# Interface mutations in a nanobody against a Dermabacteraceae methyltransferase-related protein

The target is a methylated-DNA-[protein]-cysteine S-methyltransferase DNA binding domain-containing protein from Dermabacteraceae.

Target sequence: MRMDDLTVERVLRTVEAIPPGRVAGYGQIGAIAGAGPRLVGRIMREWGSSVPWWRVTSHVGTVAPPLRARAFERWADEEITVRPDGGGCRMREAGADLDALREAANAAWADLPAPAADA

Starting nanobody (VHH): QVQLQESGGGLVQAGGSLRLSCAASERSISILAMGWYRQAPGKEREFVATINSDGFANYADSVKGRFTISRDNAKNTVYLQMNSLKPEDTAVYYCAARILYRGVHRIYWGQGTQVTVSS

Predicted structure:
């Protein structure tokens, strides 16, 4: 069994659990899914087009410049406000409730095998 | 169960082209994203390209401009057109897909197809 496949799926399902109108940072998603923020970023680059990727930001709410036009179009639909510098959102305003996100992610993982370290 | 079957690998001279195909065995599935990875002897498996159901594609920097990913949703098939091949492209190429089947999201992998680029 590939540990990378289970980690990939946990990350992607965590992103899918972010409510419309809210965002979470790479590090926050990683803390929930058991992955570092760099690995979360790699997973999002490779597989993120299959999930609500516009709800994922840096820890300070910044969106990478090449993604901004597409992300901000989706943010308009979800009423996420772009901050004045045009780089992203304010995490204090748009950040997801992390306890609720953790609960939703754990429920979304119910069918996945337990991580090998917990066996 | 869902199975992924690659075809189109082979031996080609540097500067040549190959087209890889990968088909999913089940018809009553929702393919969220499909893609290609590759692994050369002694190296870690590396990302090549993915494409989601809307046709949005992502590429590794090492293949941008030379490789094109596409998909045929009616056939549940993904293609990788590989142009301007280099000896460094020599690897086993693996098809991967994130598939919703019977309410469960999983990543599935093919068995791999060998691509060898001779100088």
């Amino acid at each position: 069994m590939r540990m990378d496949d289970l980690t990939v799926e946990r990350v992607l399902r965590t992103v899918e659990a972010i409510p419309p109108g809210r965002v979470a940072g790479y590090g926050q998603i990683g803390a929930i899914a058991g992955a570092g923020p760099r690995l979360v970023g790699r997973i999002m680059r490779e597989w993120g087009s299959s999930v609500p990727w516009w709800r994922v930001t840096s820890h300070v709410g910044t969106v990478a410049p090449p993604l901004r036009a597409r992300a901000f179009e989706r943010w308009a639909d979800e009423e996420i406000t772009v901050r004045p510098d045009g780089g992203g959102c304010r995490m204090r305003e748009a950040g997801a409730d992390l306890d609720a996100l953790r609960e939703a992610a754990n429920a979304a993982w119910a069918d996945l095998p337990a991580p090998a370290a917990d066996a | 169960q869902v199975q992924l079957q690659e075809s189109g690998g082979g031996l080609v001279q540097a500067g040549g082209s190959l087209r890889l195909s990968c088909a999913a065995s089940e018809r009553s599935i929702s393919i969220l994203a499909m893609g290609w990875y590759r692994q050369a002897p002694g190296k870690e498996r590396e990302f090549v390209a993915t494409i989601n159901s809307d046709g949005f594609a992502n590429y590794a920097d090492s293949v941008k401009g030379r490789f094109t990913i596409s998909r045929d949703n009616a056939k549940n098939t993904v293609y990788l057109q590989m142009n301007s091949l280099k000896p460094e492209d020599t690897a086993v190429y693996y098809c991967a897909a994130r598939i919703l089947y019977r309410g469960v999201h999983r990543i599935y992998w093919g068995q791999g197809t060998q691509v060898t680029v001779s100088s």

The site is largely helical. Target W47 meets binder A33, Y37, A96, R98 and I107. Around it, the target presents nonpolar V8 and L12, charged D5, E9, R13, E16, R45, E46 and R70, and loop residues S49, S50, D111 and L112. Numbering is sequential along each chain, not by an antibody scheme.

All structures are computed, and each mutation's effect is inferred from the predicted interface rather than measured. Each mutant is made from and compared with the reference, the best design so far.

Mutant 1. L32Q changes a CDR1 residue that grazes target S50. R98H replaces a CDR3 arginine that forms salt bridges with target E9 and E16 and lies against L12 and W47. Predicted affinity decreases, and the starting design remains the reference. H98 keeps the nonpolar contacts and hydrogen-bonds to target S50, while Q32 stays peripheral. Histidine is probably too short and too weakly charged to hold the glutamates.

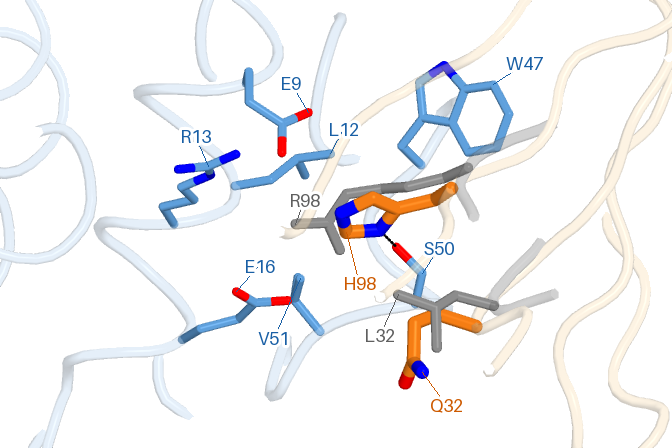
R98H and L32Q near target E9, E16, W47 and S50, with old side chains gray, new ones orange and target residues blue. The close-ups each come from a single predicted structure, whose polar contacts are dashed; some don't hold up in repeat predictions, and the text doesn't count them.

Mutant 2. N52D alters a CDR2 residue hydrogen-bonded to the backbone of target S49, and H105A a CDR3 residue whose backbone bonds to target R13. The pair is predicted to strengthen binding, and this mutant becomes the reference. D52 trades its hydrogen bond for a salt bridge with target R70, and A105 keeps the backbone bond. Either the new charge pair or reduced bulk at 105 could be responsible.

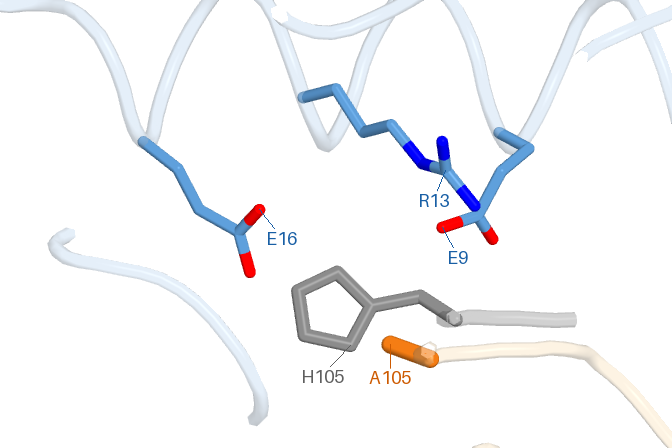
H105A beside target E9, R13 and E16.

Mutant 3. D52K reverses the charge facing target R70, and R98G removes the side chain spanning target E9, E16, L12 and W47. The mutant is expected to be a much weaker binder and is set aside. It cannot be placed reliably on the target. Loss of the arginine's contacts and repulsion from target R70 are both plausible causes.

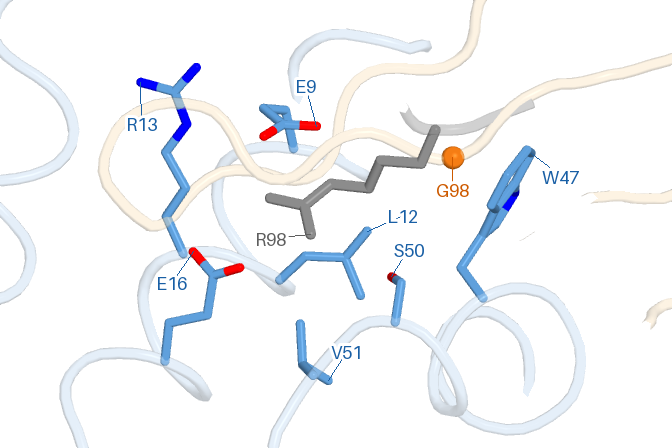
R98G laid onto the earlier design's pose, among target E9, L12, E16 and W47.

Mutant 4. L32S shortens a leucine now resting on target S50, and D52N removes the charge paired with target R70. The combination is predicted to be neutral, so mutant 2 remains the reference. S32 only brushes target S50, and N52 regains the hydrogen bond to the target S49 backbone, which may compensate for the salt bridge.

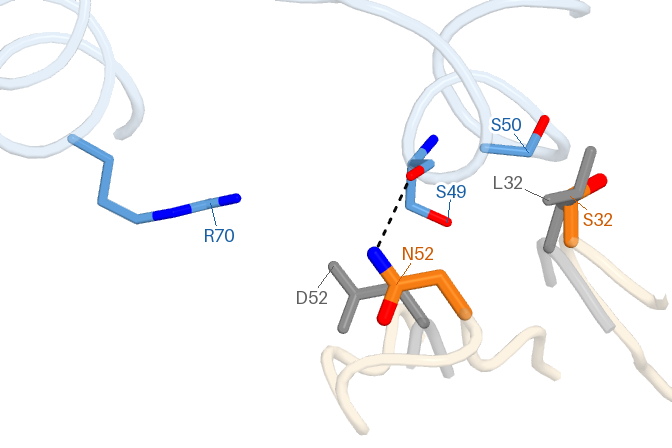
D52N and L32S with target S49, S50 and R70.

Mutant 5. F56E replaces a CDR2 ring lying against target R70, and V104Y enlarges a CDR3 residue at the fringe of target R13 and D111. Predicted affinity is essentially unchanged, and neither mutation is kept. Y104 settles against target D111, while E56 scarcely reaches target R70 and forms no salt bridge. Both positions may be tolerant, or a gain may offset a loss.

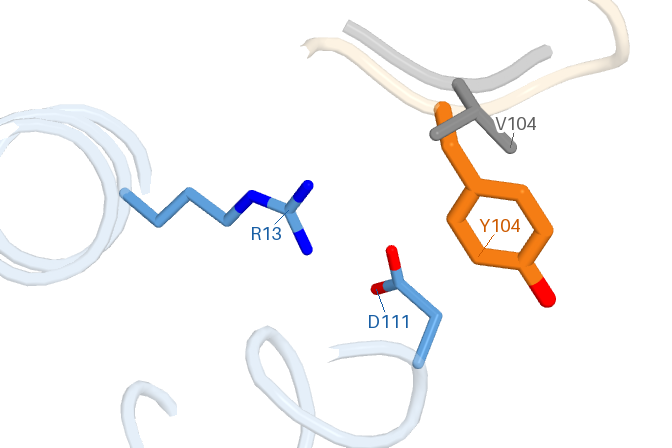
V104Y next to target R13 and D111.

Mutant 6. F56Y adds a hydroxyl to the ring on target R70, and I107W enlarges a CDR3 residue seated against target V8 and W47. These mutations are expected to reduce affinity greatly and are dropped. Y56 keeps its contact, but W107 meets target L12 and W47, and binder R98 loses its hold on W47 and S50. The indole probably crowds the arginine, although its effect is not isolated.

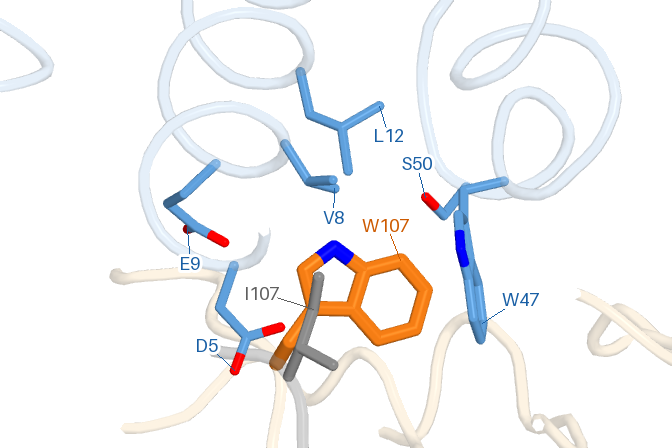
I107W among target V8, L12 and W47.

Mutant 7. N58E in CDR2 and R106D in CDR3 make acidic two residues that, in this reference, only skim target R45 and E9, respectively. Predicted affinity decreases sharply, and the reference stands. No dependable binding geometry emerges, and the faint original contacts explain little. Repulsion between D106 and target E9 or D111 is one possibility.

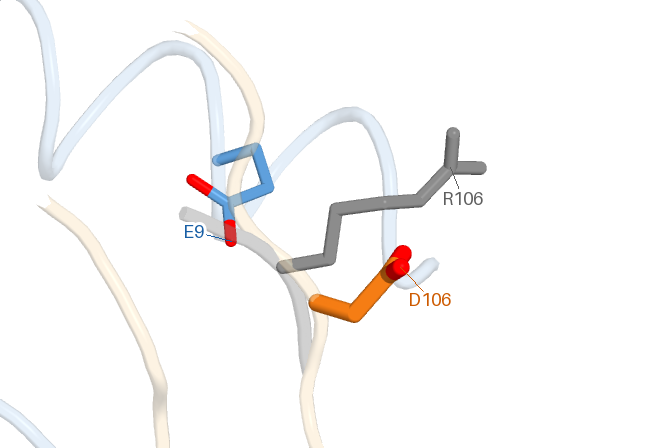
R106D near target E9.

Mutant 8. S30N changes a CDR1 residue without a steady target contact, and D52N again removes the salt bridge to target R70. The mutant is expected to bind about as well as the reference, which is retained. N30 makes no steady contact either, and N52 bonds to the target S49 backbone. Asparagine and aspartate thus appear interchangeable at 52, pointing indirectly to H105A as the useful change in mutant 2.

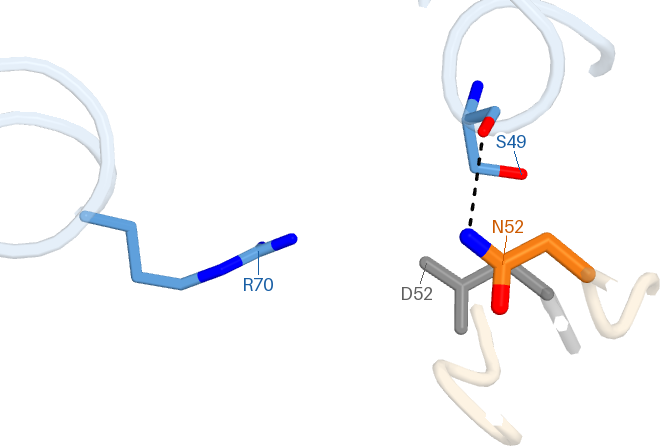
D52N with target S49 and R70.

Mutant 9. T50Y enlarges a CDR2 residue lightly touching target R45 and E46, and F56L replaces the ring against target R70. Together they are predicted to be strongly deleterious and are not carried forward. Y50 makes only a glancing contact with target S49, as does L56 with target R70. Tyrosine may not fit, and leucine may cover the arginine less well than a flat ring.

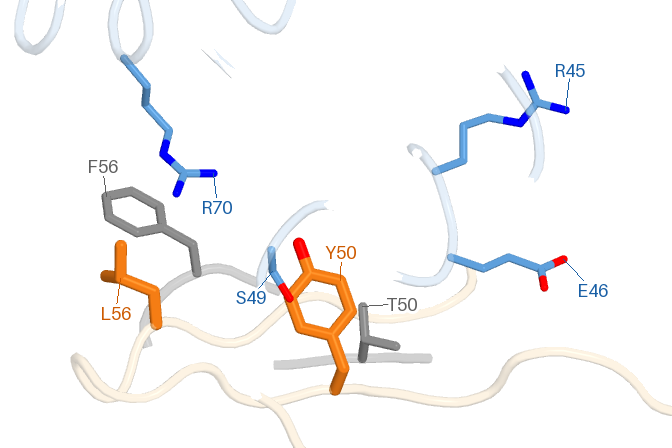
T50Y and F56L with target R45, E46, S49 and R70.

Mutant 10. A33V enlarges a CDR1 residue on target W47, and A105S adds a hydroxyl where the binder backbone bonds to target R13. The pair is expected to enhance affinity and joins N52D in the new reference. V33 contacts both W47 and S50 of the target, and S105 adds a hydrogen bond to target E9. Binder R106 and I107 also gain contacts with target L112 and D5, respectively. Both small additions may improve the fit.

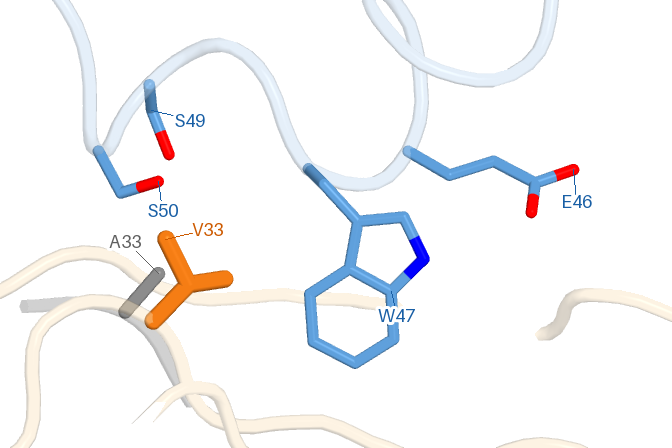
A33V beside target E46, W47, S49 and S50.

Mutant 11. D52L puts a nonpolar side chain where aspartate rests on target S49, and S105K replaces the serine bonded to target E9 and R13. This is predicted to weaken binding severely, so mutant 10 remains the reference. The complex has no reliable modelled arrangement. Leucine may suit the polar loop poorly, and lysine may be too long or repelled by target R13.

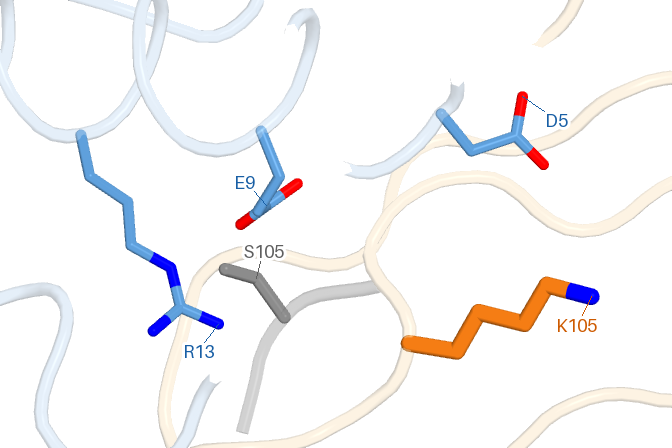
S105K laid onto the earlier design's pose, near target D5, E9 and R13.

Mutant 12. S105V removes the hydroxyl bonded to target E9. R106G removes a side chain that now forms a salt bridge with target D111, bonds to its backbone and lies against L112. Predicted affinity decreases steeply, and both are discarded. V105 keeps only the backbone bond to target R13, and G106 loses the D111 loop altogether. That loss, perhaps with added CDR3 flexibility, is a likely contributor.

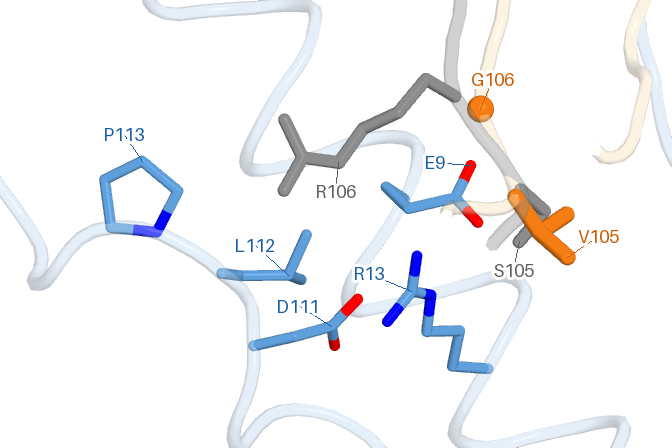
R106G and S105V with target E9, R13, D111 and L112.

Mutant 13. R98T replaces the arginine paired with target E9 and E16, and R106N the one paired with target D111. The mutant is expected to be a far weaker binder, leaving the reference unchanged. Its position on the target is uncertain. Short, neutral side chains presumably cannot supply the reach or charge that these acidic patches favor.

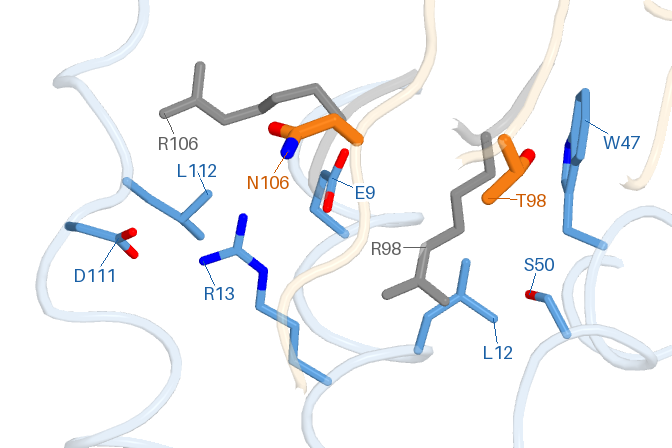
R98T and R106N with target E9, L12, W47 and D111.

Mutant 14. S105T adds a methyl to the serine bonded to target E9, and R106S shortens the arginine on target D111 and L112. The pair is predicted to be highly deleterious and is not kept. T105 retains the backbone bond to target R13 but, despite its hydroxyl, loses the E9 bond. S106 no longer engages the target loop, and binder I107 and W109 lose contacts with target D5, suggesting that the disturbance spreads along CDR3.

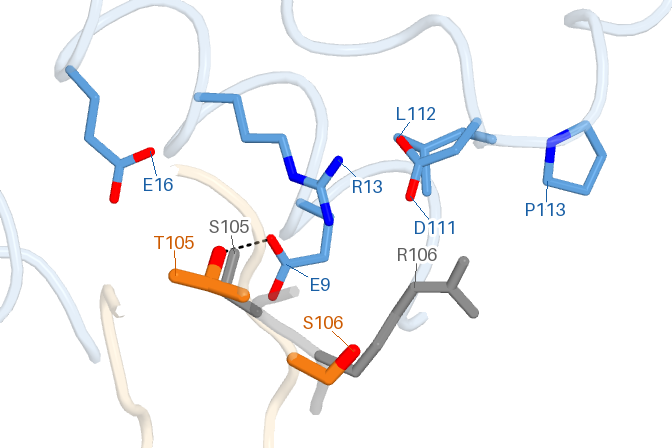
R106S and S105T with target E9, R13, D111 and L112.

Mutant 15. T50V removes a hydroxyl now bonded to the backbone of target E46, and S105Q lengthens the residue bonded to target E9. They are expected to reduce affinity markedly, and the reference holds. Both side-chain hydrogen bonds disappear, and binder R106, though unchanged, lets go of target D111 and L112. A larger residue at 105 may displace its neighbor, while valine cannot replace threonine's polar contact.

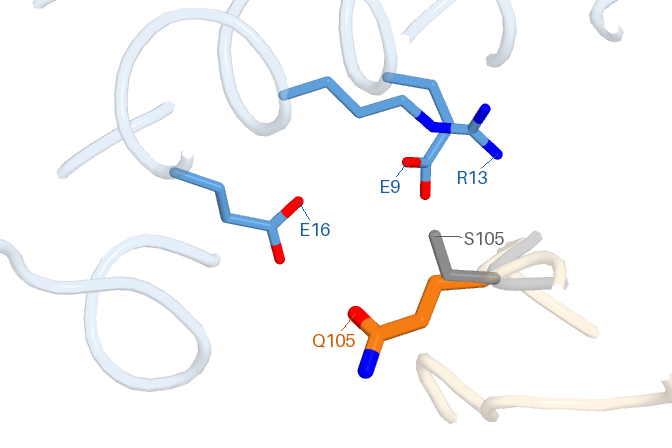
S105Q beside target E9, R13 and E16.

Mutant 16. D52S shortens the residue on target S49, and R98K keeps the positive charge that engages target E9 and E16. The combination is predicted to weaken binding greatly and is set aside. K98 still lies against target L12 and W47 but pairs only with E16, and S52 hardly reaches target S49. Bridging both glutamates probably requires arginine's broad guanidinium group, though D52S may share the cost.

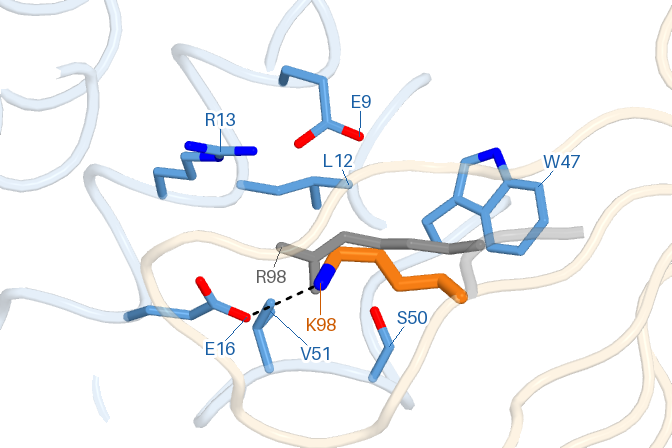
R98K among target E9, L12, E16 and W47.

Mutant 17. L32T changes a leucine in marginal contact with target S50, and D52N neutralizes the aspartate resting on target S49. Predicted affinity increases, and this mutant becomes the reference. The T32 backbone hydrogen-bonds to target S50 and N52 to the target S49 backbone, although binder V33 and R98 lose contacts with S50, and binder S105 its bond to E9. Because D52N appears in neutral mutants 4 and 8, L32T may matter more, but the background differs and neither is isolated.

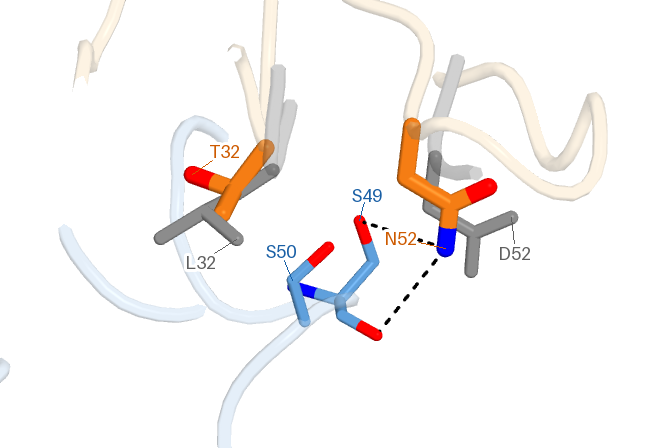
D52N and L32T with target S49 and S50.

Mutant 17 is the best design overall. It differs from the start by L32T, A33V and H105S, with position 52 back to asparagine. Its interface is confidently modelled, and it is expected to be a much stronger binder than the start.

Final sequence: QVQLQESGGGLVQAGGSLRLSCAASERSISITVMGWYRQAPGKEREFVATINSDGFANYADSVKGRFTISRDNAKNTVYLQMNSLKPEDTAVYYCAARILYRGVSRIYWGQGTQVTVSS

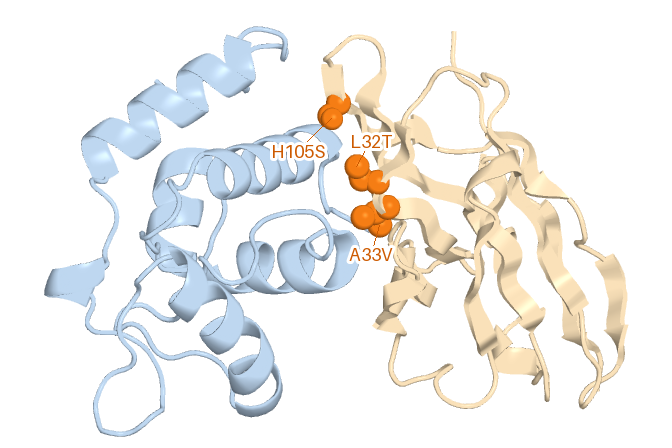
The final complex, with the target pale blue, the binder pale orange and side chains that differ from the start as orange spheres.

The predictions favor a binder that encloses target W47 with modest nonpolar side chains (V33, A96 and I107), supported by framework Y37 bonding to target E46 and W47, and W109 to target D5. They favor two CDR3 arginines: R98 to bridge target E9 and E16, and R106 to reach target D111 and L112. Small polar residues suit the target's E46–S50 stretch, namely threonine at binder positions 32 and 50 and asparagine or aspartate at 52. Position 105 does best as serine or alanine, while 30 and 104 appear more tolerant.

Judging from paired mutations, the predictions disfavor replacing either arginine (even with lysine at 98), placing large aromatics at 50 or 107, putting leucine or lysine at 52, and using anything larger than serine at 105.